Designing an antibody Fv against a Solirubrobacter ester cyclase

The site on this ester cyclase from Solirubrobacter posed a problem of mixed chemistry. Nonpolar side chains and proline-rich loops lay beside both acidic and basic residues, so an antibody had to cover greasy surface without burying a charge that lacked a partner. All structures and binding outcomes were computed with a model, not measured.

The target sequence was: MTNTALVHRYLEAWNTGDLDAFDALIAPDYVNHSPGLPDPQPGPEGLKPIVAAMRRDTPDLRFELLRIVDGGDHVCVHTRVHPFNALQMQIERIHDDQIAEHWRVTQP

The starting Fv was: VH: QVQLQQSAAELARPGASVKMSCKASGYTFTSYVIHWVKQRPGQGLEWIGYIDPRNGETEYNQNFKDKTTLTADKSSSTAYMQLNSLTSEDSAVYYCARPTTNRIFGYWGQGTLVTVSA VL: DIVLTQSPASLAVSLGQRATISCRASESVSTDVYFGMNWFQQTPGQPPKLLIYGASNLASGVPARFSGSGSGTDFSLNIHPMEEDDTAMYFCQQRRIDTITFGGGTKLEIK

Modelled complex:
């Protein structure tokens, strides 16, 4: 699976709230450097509660992909976050066709 | 423009119930939860809970779970809060609030004053 | 629940001077724009108004004399220079996943 295809599936899981999809997309040792919690659990279980909470607060939440820059083992992703029209940049470290590490900045 | 218009002040006797409303406009009602916040005169703010207007799901602060009932009506874009078994401790201004993109309370209603007196 | 302790409870500041309000959290709070420490201003008879989100970001329409800072458990709101319109109650508020709490408030007045 290409890094671009992986990012598309990751965003689709966010956009639909398909939490089970993250089990295949997210590495077991996944580290989220931009969590809403101190000391998040590793792997998909550290991500799923964040996705669930954000979608509960905003049921129409959607990340629109604007640009991908594939650096091989790191991917830079530029998105527009609906319905807020906010811009977001993130870096995803890829290992064994899974997202292993995540950094994010959201334009205020 | 996002607006939350709350219902008029309520005067009630101890033991009664009151139901107040929060009518939303300027956005898609089902796109955000509605939070409720209590403020007693001259005091701080207490989070009561929220309702997801899409499916009616609620979350309550433990201190309010037996006191309050949150509901929403999608067809009128209106959230409701009912306070039961009123006491003088329930005399306060009650606000509804909607989160912004940052999951913070950026939009507030004007408040509904509830006065409980014998 | 995360307890937010504001200090001082009341503060009087001369026009043109600096006002500093502290908020201490019982647990670490992120500086993230989605989850973090926020600051509200409330004038009498009005609902709260957002000033600062994610510890240090100014909300739309808020004058630059307001600033926020801090990380971990220690956060502050600064107002410099102090103006007449700044007489109000000020609240910190934290948002984590499913955890929302407010500080007890600080009354700010002109000295």
């Amino acid at each position: 699976m290409t890094n671009t295809a992986l990012v598309h599936r990751y965003l689709e899981a966010w956009n639909t709230g398909d939490l089970d999809a993250f089990d295949a997309l997210i590495a077991p040792d996944y580290v989220n450097h931009s969590p809403g919690l101190p000391d998040p659990q590793p792997g998909p279980e550290g991500l799923k509660p964040i996705v669930a909470a954000m979608r509960r607060d905003t049921p129409d939440l959607r990340f629109e992909l604007l640009r991908i820059v594939d650096g091989g083992d790191h991917v830079c992703v530029h998105t527009r976050v609906h319905p807020f029209n906010a811009l977001q940049m993130q870096i995803e470290r890829i290992h064994d066709d899974q997202i292993a590490e995540h950094w994010r900045v959201t334009q205020p | 423009q996002v607006q939350l218009q709350q219902s008029a002040a309520e005067l009630a006797r101890p033991g009664a119930s009151v139901k107040m409303s929060c009518k939303a406009s300027g956005y898609t009602f089902t796109s955000y939860v509605i939070h409720w916040v209590k403020q007693r005169p001259g005091q701080g703010l207490e989070w009561i809970g929220y309702i997801d207007p899409r499916n009616g799901e609620t979350e309550y602060n433990q201190n309010f779970k037996d006191k309050t009932t949150l509901t929403a009506d999608k067809s009128s874009s209106t959230a409701y809060m009912q306070l039961n078994s009123l006491t003088s401790e329930d005399s306060a201004v009650y606000y509804c609030a909607r989160p912004t993109t940052n999951r913070i309370f950026g939009y507030w209603g004007q408040g509904t004053l509830v006065t409980v007196s014998a | 629940d995360i307890v937010l302790t504001q200090s001082p409870a009341s503060l009087a500041v001369s026009l043109g001077q600096r006002a500093t309000i502290s908020c201490r959290a019982s647990e670490s709070v992120s500086t993230d724009v989605y989850f973090g420490m926020n600051w509200f201003q409330q004038t009498p008879g009005q609902p709260p108004k957002l000033l600062i989100y994610g510890a240090s970001n100014l909300a739309s329409g808020v004058p630059a004399r307001f600033s926020g800072s801090g990380s971990g458990t220690d956060f502050s709101l600064n107002i410099h220079p102090m103006e007449e319109d700044d007489t109000a109650m000020y609240f910190c508020q934290q948002r984590r996943i499913d955890t929302i709490t407010f500080g007890g408030g600080t009354k700010l007045e002109i000295k």

Numbering ran sequentially along each chain, not by an antibody scheme, and residues called heavy or light belonged to the binder. Each design was made from, and compared with, the best one so far, called the reference.

Heavy T30→F/D52→Y with light V33→L was predicted to bind worse than the starting Fv, which remained the reference. Heavy T30 had only grazed target P59, heavy D52 had grazed target R56 and P59, and light V33 had rested on target T106. All three replacements were larger, so crowding was possible, but the complex could not be modelled reliably enough to show a cause.

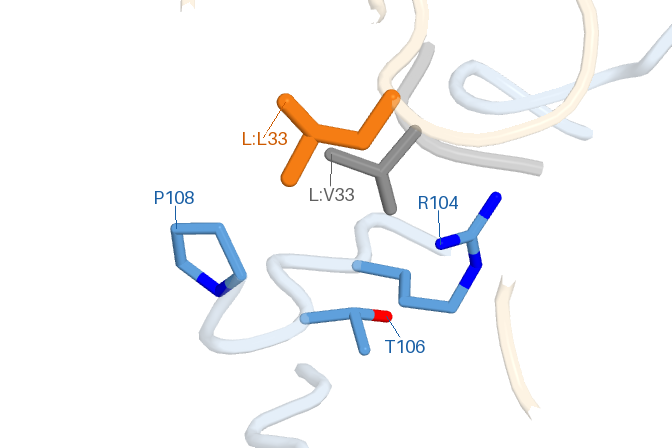
Light V33→L is laid onto the earlier pose near target R104, T106 and P108, with the old side chain gray, the new one orange and target residues blue. Only one of the repeated predictions is pictured each time, with dashes for its possible hydrogen bonds; the description keeps to bonds found in a majority of the models.

Heavy Y50→N was predicted to bind far more tightly and became the reference. In CDR-H2, the tyrosine had lain against target R56 and hydrogen-bonded to it. Asparagine kept a hydrogen bond, while that arginine gained a salt bridge to heavy E59 and a backbone hydrogen bond from heavy E57. Light D32 also settled against target P35. The smaller side chain probably gave the arginine access to more polar partners in this pose.

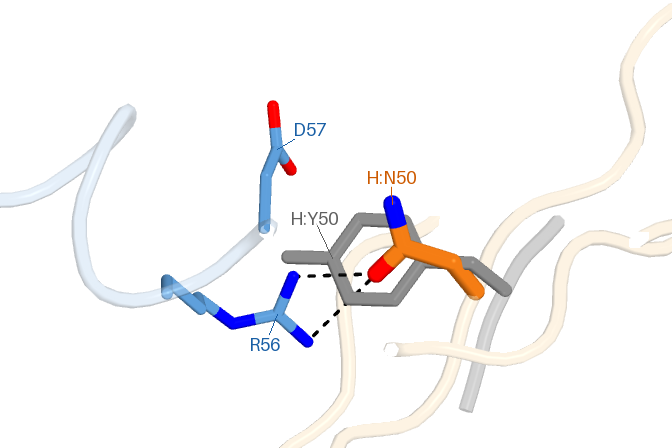
Heavy Y50→N is shown with target R56 and D57.

The design carrying heavy T58→I/E59→R and light R96→K/D98→G was far inferior by the score and was dropped. The salt bridge from heavy E59 to target R56 gave way to two positive charges side by side, the likeliest source of harm. Light position 96 also lost its contact with target P38, however, so the charge reversal could not take all the blame. The other two positions had little or no contact in either form.

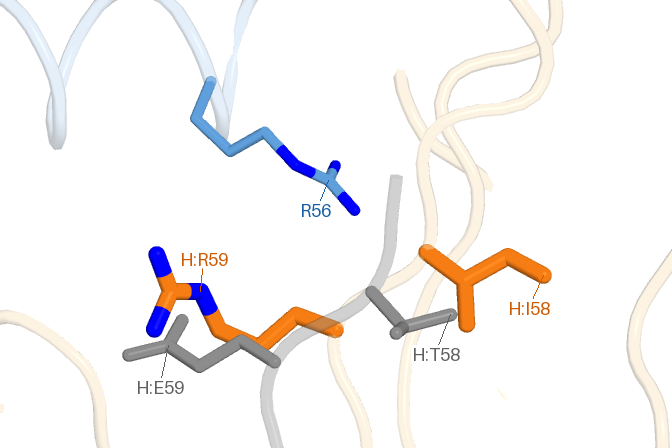
Heavy T58→I/E59→R is shown beside target R56.

In CDR-H3, heavy T101→I/N102→L/R103→P was predicted to bind much more weakly, and the reference stood. Heavy R103 had lain against target M54 and formed a salt bridge with target D57; proline touched that aspartate without offering it a charge. Heavy position 101 moved from target F84 to P108, and heavy L102 met target F84 and T106, while light V33 and Y34 lost their hold on that threonine. Both the missing ion pair and the disturbed light-chain contacts may have contributed.

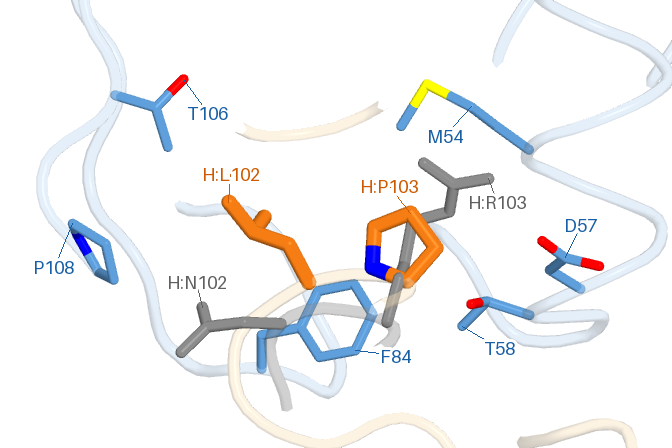
Heavy N102→L/R103→P is shown among target M54, D57, T58, F84, T106 and P108.

Heavy P99→L/N102→L with light N57→Y was predicted to bind better and was carried forward. Heavy L99 reached target D57, where proline had made no lasting contact, and heavy L102 turned a glancing touch on target F84 into packing. In CDR-L2, light Y57 lay against target P108, as the asparagine had. Added nonpolar contact plausibly outweighed losses that included the hydrogen bond from heavy S31 to target D60, though no single mutation could be credited.

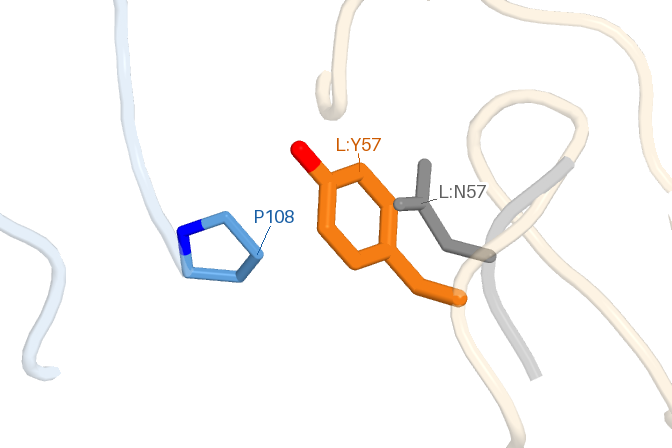
Light N57→Y is shown against target P108.

Heavy T100→P/T101→I/R103→P was superior by the score and became the next reference. Heavy I101 covered target M54, D57 and F84 and made a backbone hydrogen bond to the aspartate, whereas threonine had lain on target P83 and F84. Heavy P100 only brushed target D57, heavy P103 gave up the arginine's contacts, and heavy S31 regained its bond to target D60.

This loop now held all three mutations that had fared so poorly together before. The difference lay in the background of heavy L99, heavy P100 and light Y57, which suggested that a reshaped loop let the isoleucine take over part of the arginine's role.

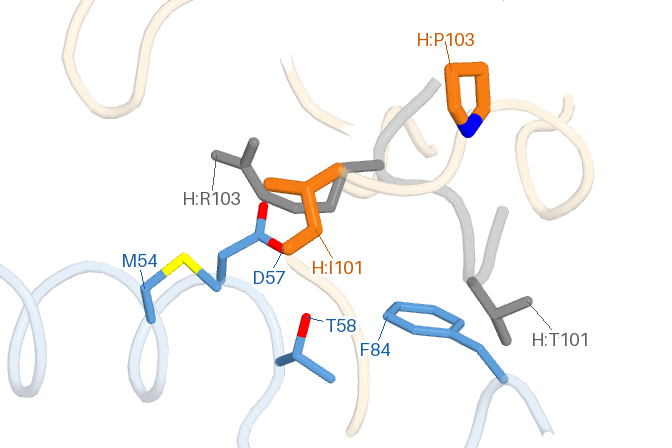
Heavy T101→I/R103→P is shown with target M54, D57, T58 and F84, the old binder laid onto the new pose.

With heavy T30→S/S31→A/D52→T/T58→S, the Fv was predicted to bind more weakly, and the mutations were not kept. Heavy A31 lacked the hydroxyl to bond with target D60, and both new serines stayed peripheral. Heavy T52 gained a hydrogen bond to target R56 and heavy R54 a salt bridge to target D60, while the light chain lost some packing on target F84 and P108. These mixed changes did not clearly explain the result.

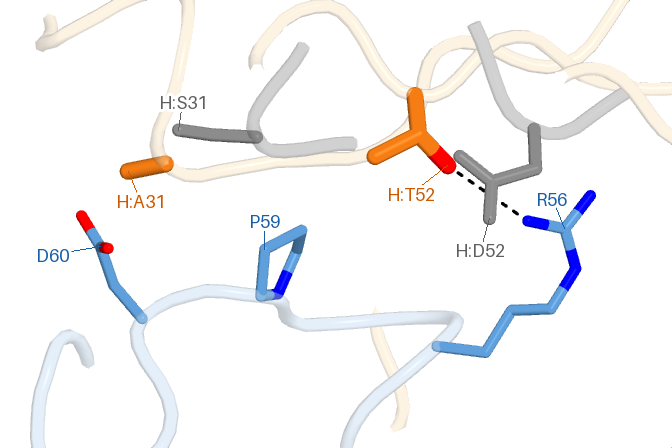
Heavy S31→A/D52→T is shown near target R56, P59 and D60.

Heavy E59→Y with light D32→E/V33→M was predicted to bind far worse, leaving the reference unchanged. The tyrosine scarcely reached target R56, with which glutamate had formed a salt bridge. In CDR-L1, light E32 preserved the ion pair with target R104, and light M33 kept target T106 but lost P108. Removing the acid at heavy 59 had again accompanied a large decline, suggesting that it mattered in this pose, although it was never changed alone.

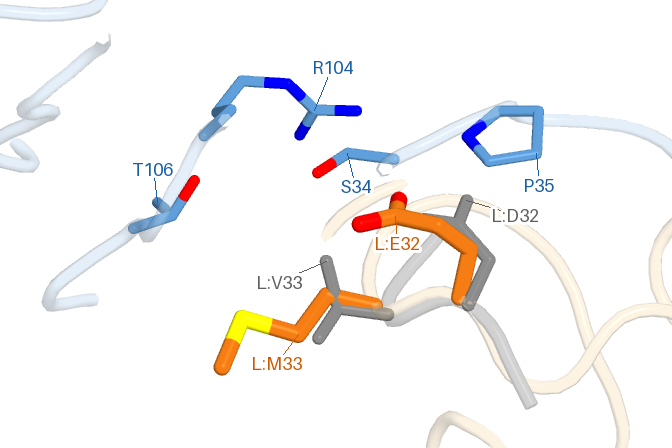
Light D32→E/V33→M is shown with target S34, P35, R104 and T106, the old binder laid onto the new pose.

The reversion heavy N50→Y was inferior by the score and was set aside. Tyrosine again packed against target R56 and hydrogen-bonded to it, but the arginine lost its links to heavy E57 and E59, gaining a backbone hydrogen bond from light I97 instead. This supported the inference that the ring competed with the polar network of CDR-H2.

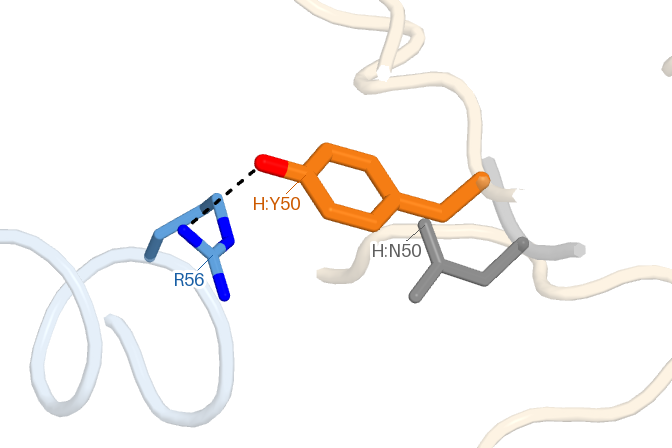
Heavy N50→Y is shown next to target R56.

Heavy S31→I/F105→Y with light Y53→W was predicted to bind more weakly and was not adopted. Heavy I31 traded a hydrogen bond to target D60 for packing on target D60 and P83. Heavy Y105 added a bond to the backbone of target F84, and light W53, in the framework, stayed on target P108. The cost may have come from covering a carboxylate with a nonpolar group, or from the loss of the salt bridge between heavy E59 and target R56.

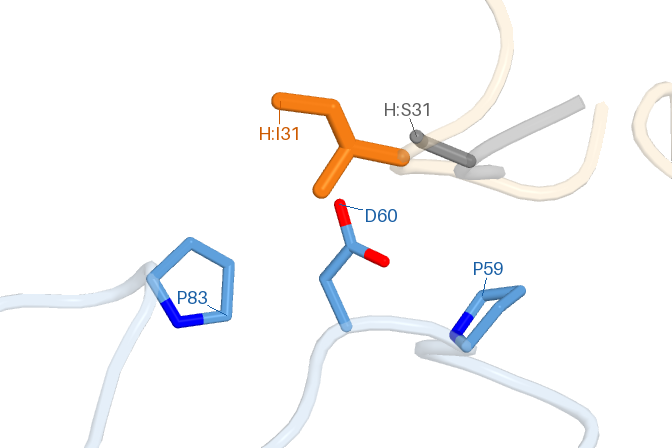
Heavy S31→I is shown with target P59, D60 and P83.

The combination of heavy V33→L and light Y34→K/D98→E was predicted to bind worse, so the reference held. Light Y34 had lain against target F84, R104 and T106. Lysine bonded to target Q88 but left the phenylalanine and brought a positive charge close to the arginine, a probable penalty. Heavy L33 made fuller contact with target D57, heavy I101 lost target F84, and light position 98 still had no lasting contact.

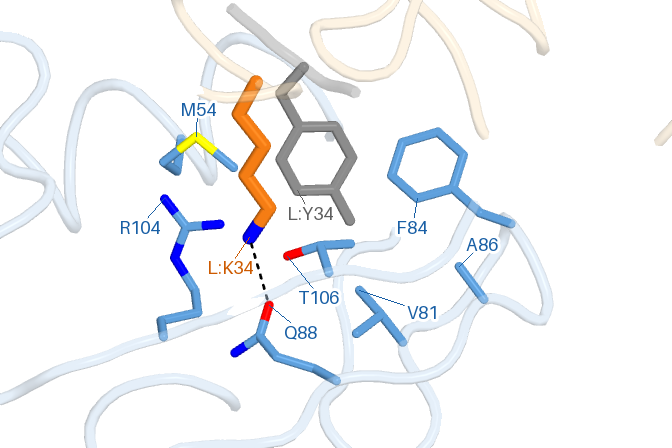
Light Y34→K is shown among target M54, F84, Q88, R104 and T106.

Heavy S31→P/N50→Y/F105→R with light T99→S was predicted to bind more tightly and replaced the reference. The pose shifted. Heavy P31 gave up the serine's bond to target D60 and joined heavy Y32 against target P59, while heavy H35 gained a hydrogen bond to target D57. Heavy R105 lost the phenylalanine's contact with target F84, and light position 99 had no lasting contact before or after.

Heavy Y50 again lay on target R56, now alongside heavy V33, and contacts from heavy E57 and E59 were lost. A mutation that was unfavorable alone thus belonged to a favorable set, perhaps because the new pose accommodated it.

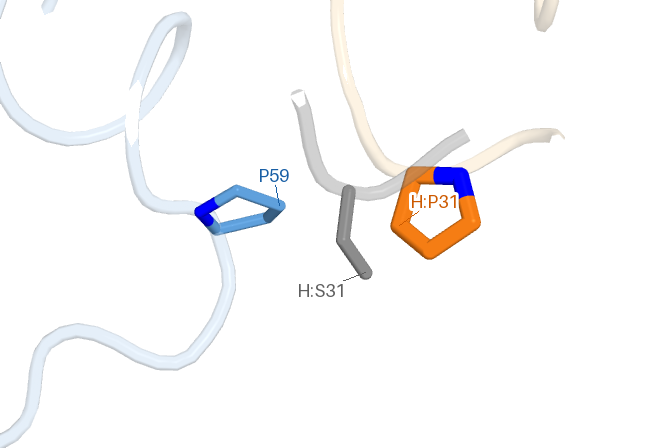
Heavy S31→P is shown against target P59, the old binder laid onto the new pose.

Light D32→I/R95→T/I97→F was far inferior by the score and was discarded. Light D32 had paired with target R104 and light R95 with target D57, while light I97 in CDR-L3 had nestled among target L37, P49, I50 and A53. No dependable pose emerged, so the removal of two salt bridges was a likely explanation that could not be confirmed.

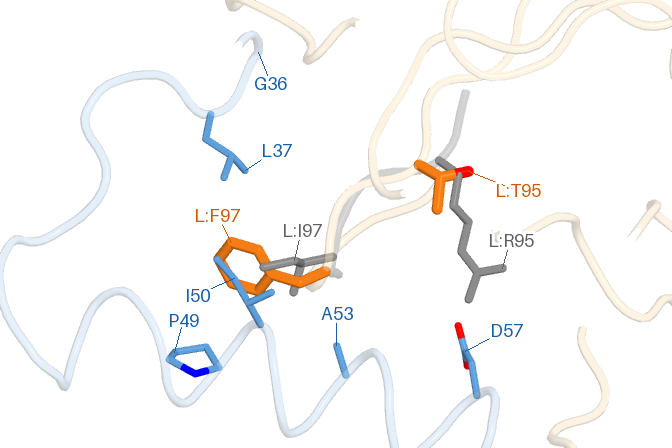
Light R95→T/I97→F is shown with target G36, L37, P49, I50, A53 and D57.

Light D32→Y/Y34→W/R95→F was predicted to bind much worse and was not retained. Aromatic rings replaced the same two charges, and tryptophan replaced a tyrosine that had bonded to target Q88 and touched target M54, F84 and R104. The binder's placement was again uncertain, leaving lost charge pairing and excess bulk as possible causes.

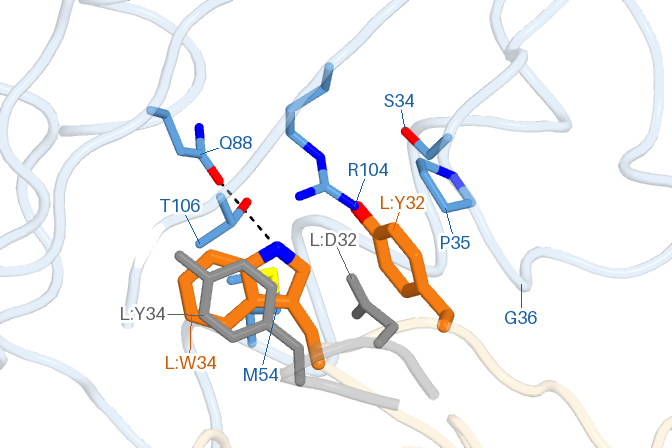
Light D32→Y/Y34→W is shown with target S34, P35, G36, M54, Q88, R104 and T106.

The design with light Y34→D/R95→E/I97→Y was predicted to bind far more weakly, and the reference stayed. Light D34 formed a salt bridge with target R104 but surrendered the ring's packing and hydrogen bond. Light E95 put an acid beside target D57, which also lost its bond to heavy H35, and light Y97 did not retain target L37. Every design that replaced light R95 had fallen sharply, which pointed to its importance without isolating it.

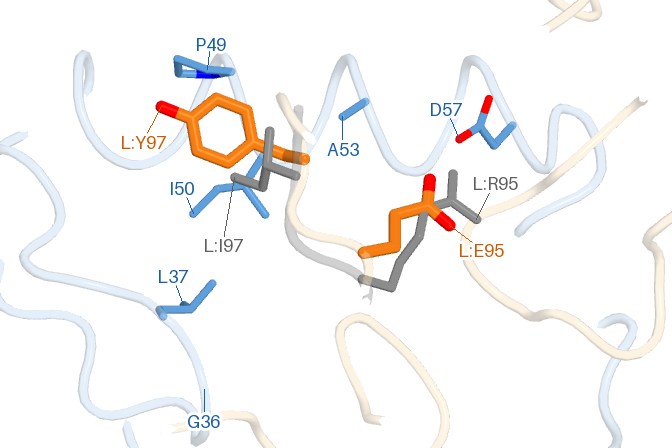
Light R95→E/I97→Y is shown near target G36, L37, P49, I50, A53 and D57.

Light S30→F was inferior by the score and was left out. Serine had just skimmed target P35, whereas phenylalanine spread along the target loop from P35 to P38. The heavy chain gained contacts with target D60 and F84, but heavy I101, L102 and P103 lost target A53, L61 and F84, respectively. New packing at the edge may have unsettled CDR-H3.

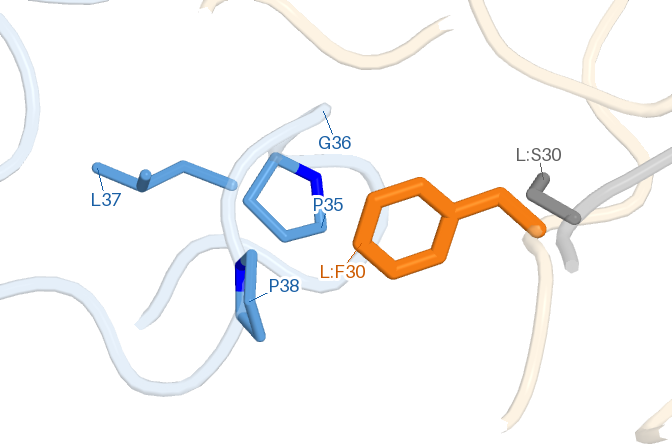
Light S30→F is shown along target P35, G36, L37 and P38.

The best design overall was the reference established by heavy S31→P/N50→Y/F105→R and light T99→S. Relative to the start, it carried heavy S31→P/P99→L/T100→P/T101→I/N102→L/R103→P/F105→R and light N57→Y/T99→S, with heavy 50 back at tyrosine. It was predicted to bind far better than the starting Fv, and its interface was modelled with confidence.

Its sequence was: VH: QVQLQQSAAELARPGASVKMSCKASGYTFTPYVIHWVKQRPGQGLEWIGYIDPRNGETEYNQNFKDKTTLTADKSSSTAYMQLNSLTSEDSAVYYCARLPILPIRGYWGQGTLVTVSA VL: DIVLTQSPASLAVSLGQRATISCRASESVSTDVYFGMNWFQQTPGQPPKLLIYGASYLASGVPARFSGSGSGTDFSLNIHPMEEDDTAMYFCQQRRIDSITFGGGTKLEIK

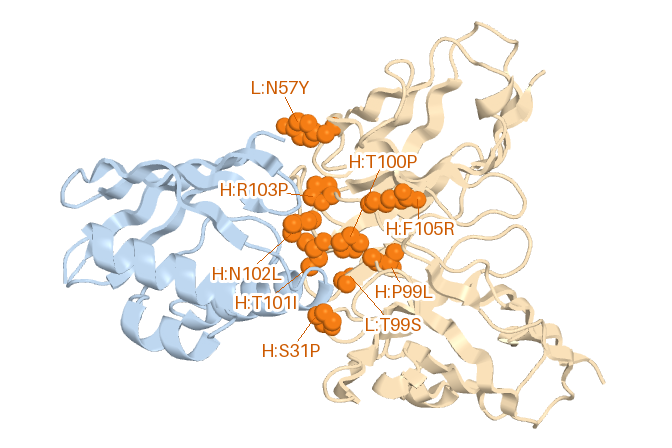
The whole final complex is shown with the target pale blue, the binder pale orange and the side chains that differ from the start as orange spheres.

The predictions favored nonpolar packing flanked by matched charges. On the light chain, that meant an acid at 32 facing target R104, arginine at 95 facing target D57, and tyrosine at 34 to pack while bonding to target Q88. Light F35 and I97 covered the nonpolar patch around target I50, and light V33, Y53 and Y57 gathered on target P108. On the heavy chain, the favored design laid nonpolar residues at 101 to 104 across target A53, M54, L61, P83 and F84, with heavy P31 and Y32 on target P59 and heavy H35 bonded to target D57. Target R56 was served either by heavy N50 with an acid at heavy 59 or, in the shifted pose, by heavy Y50 and V33.

The predictions disfavored designs that set a like charge beside target R56, D57 or R104, removed the light chain's salt bridges, or put a large ring at light 30. Extra contacts alone were no guarantee of better predicted binding, and the choices at heavy 50 and in CDR-H3 were best judged together with the mutations around them.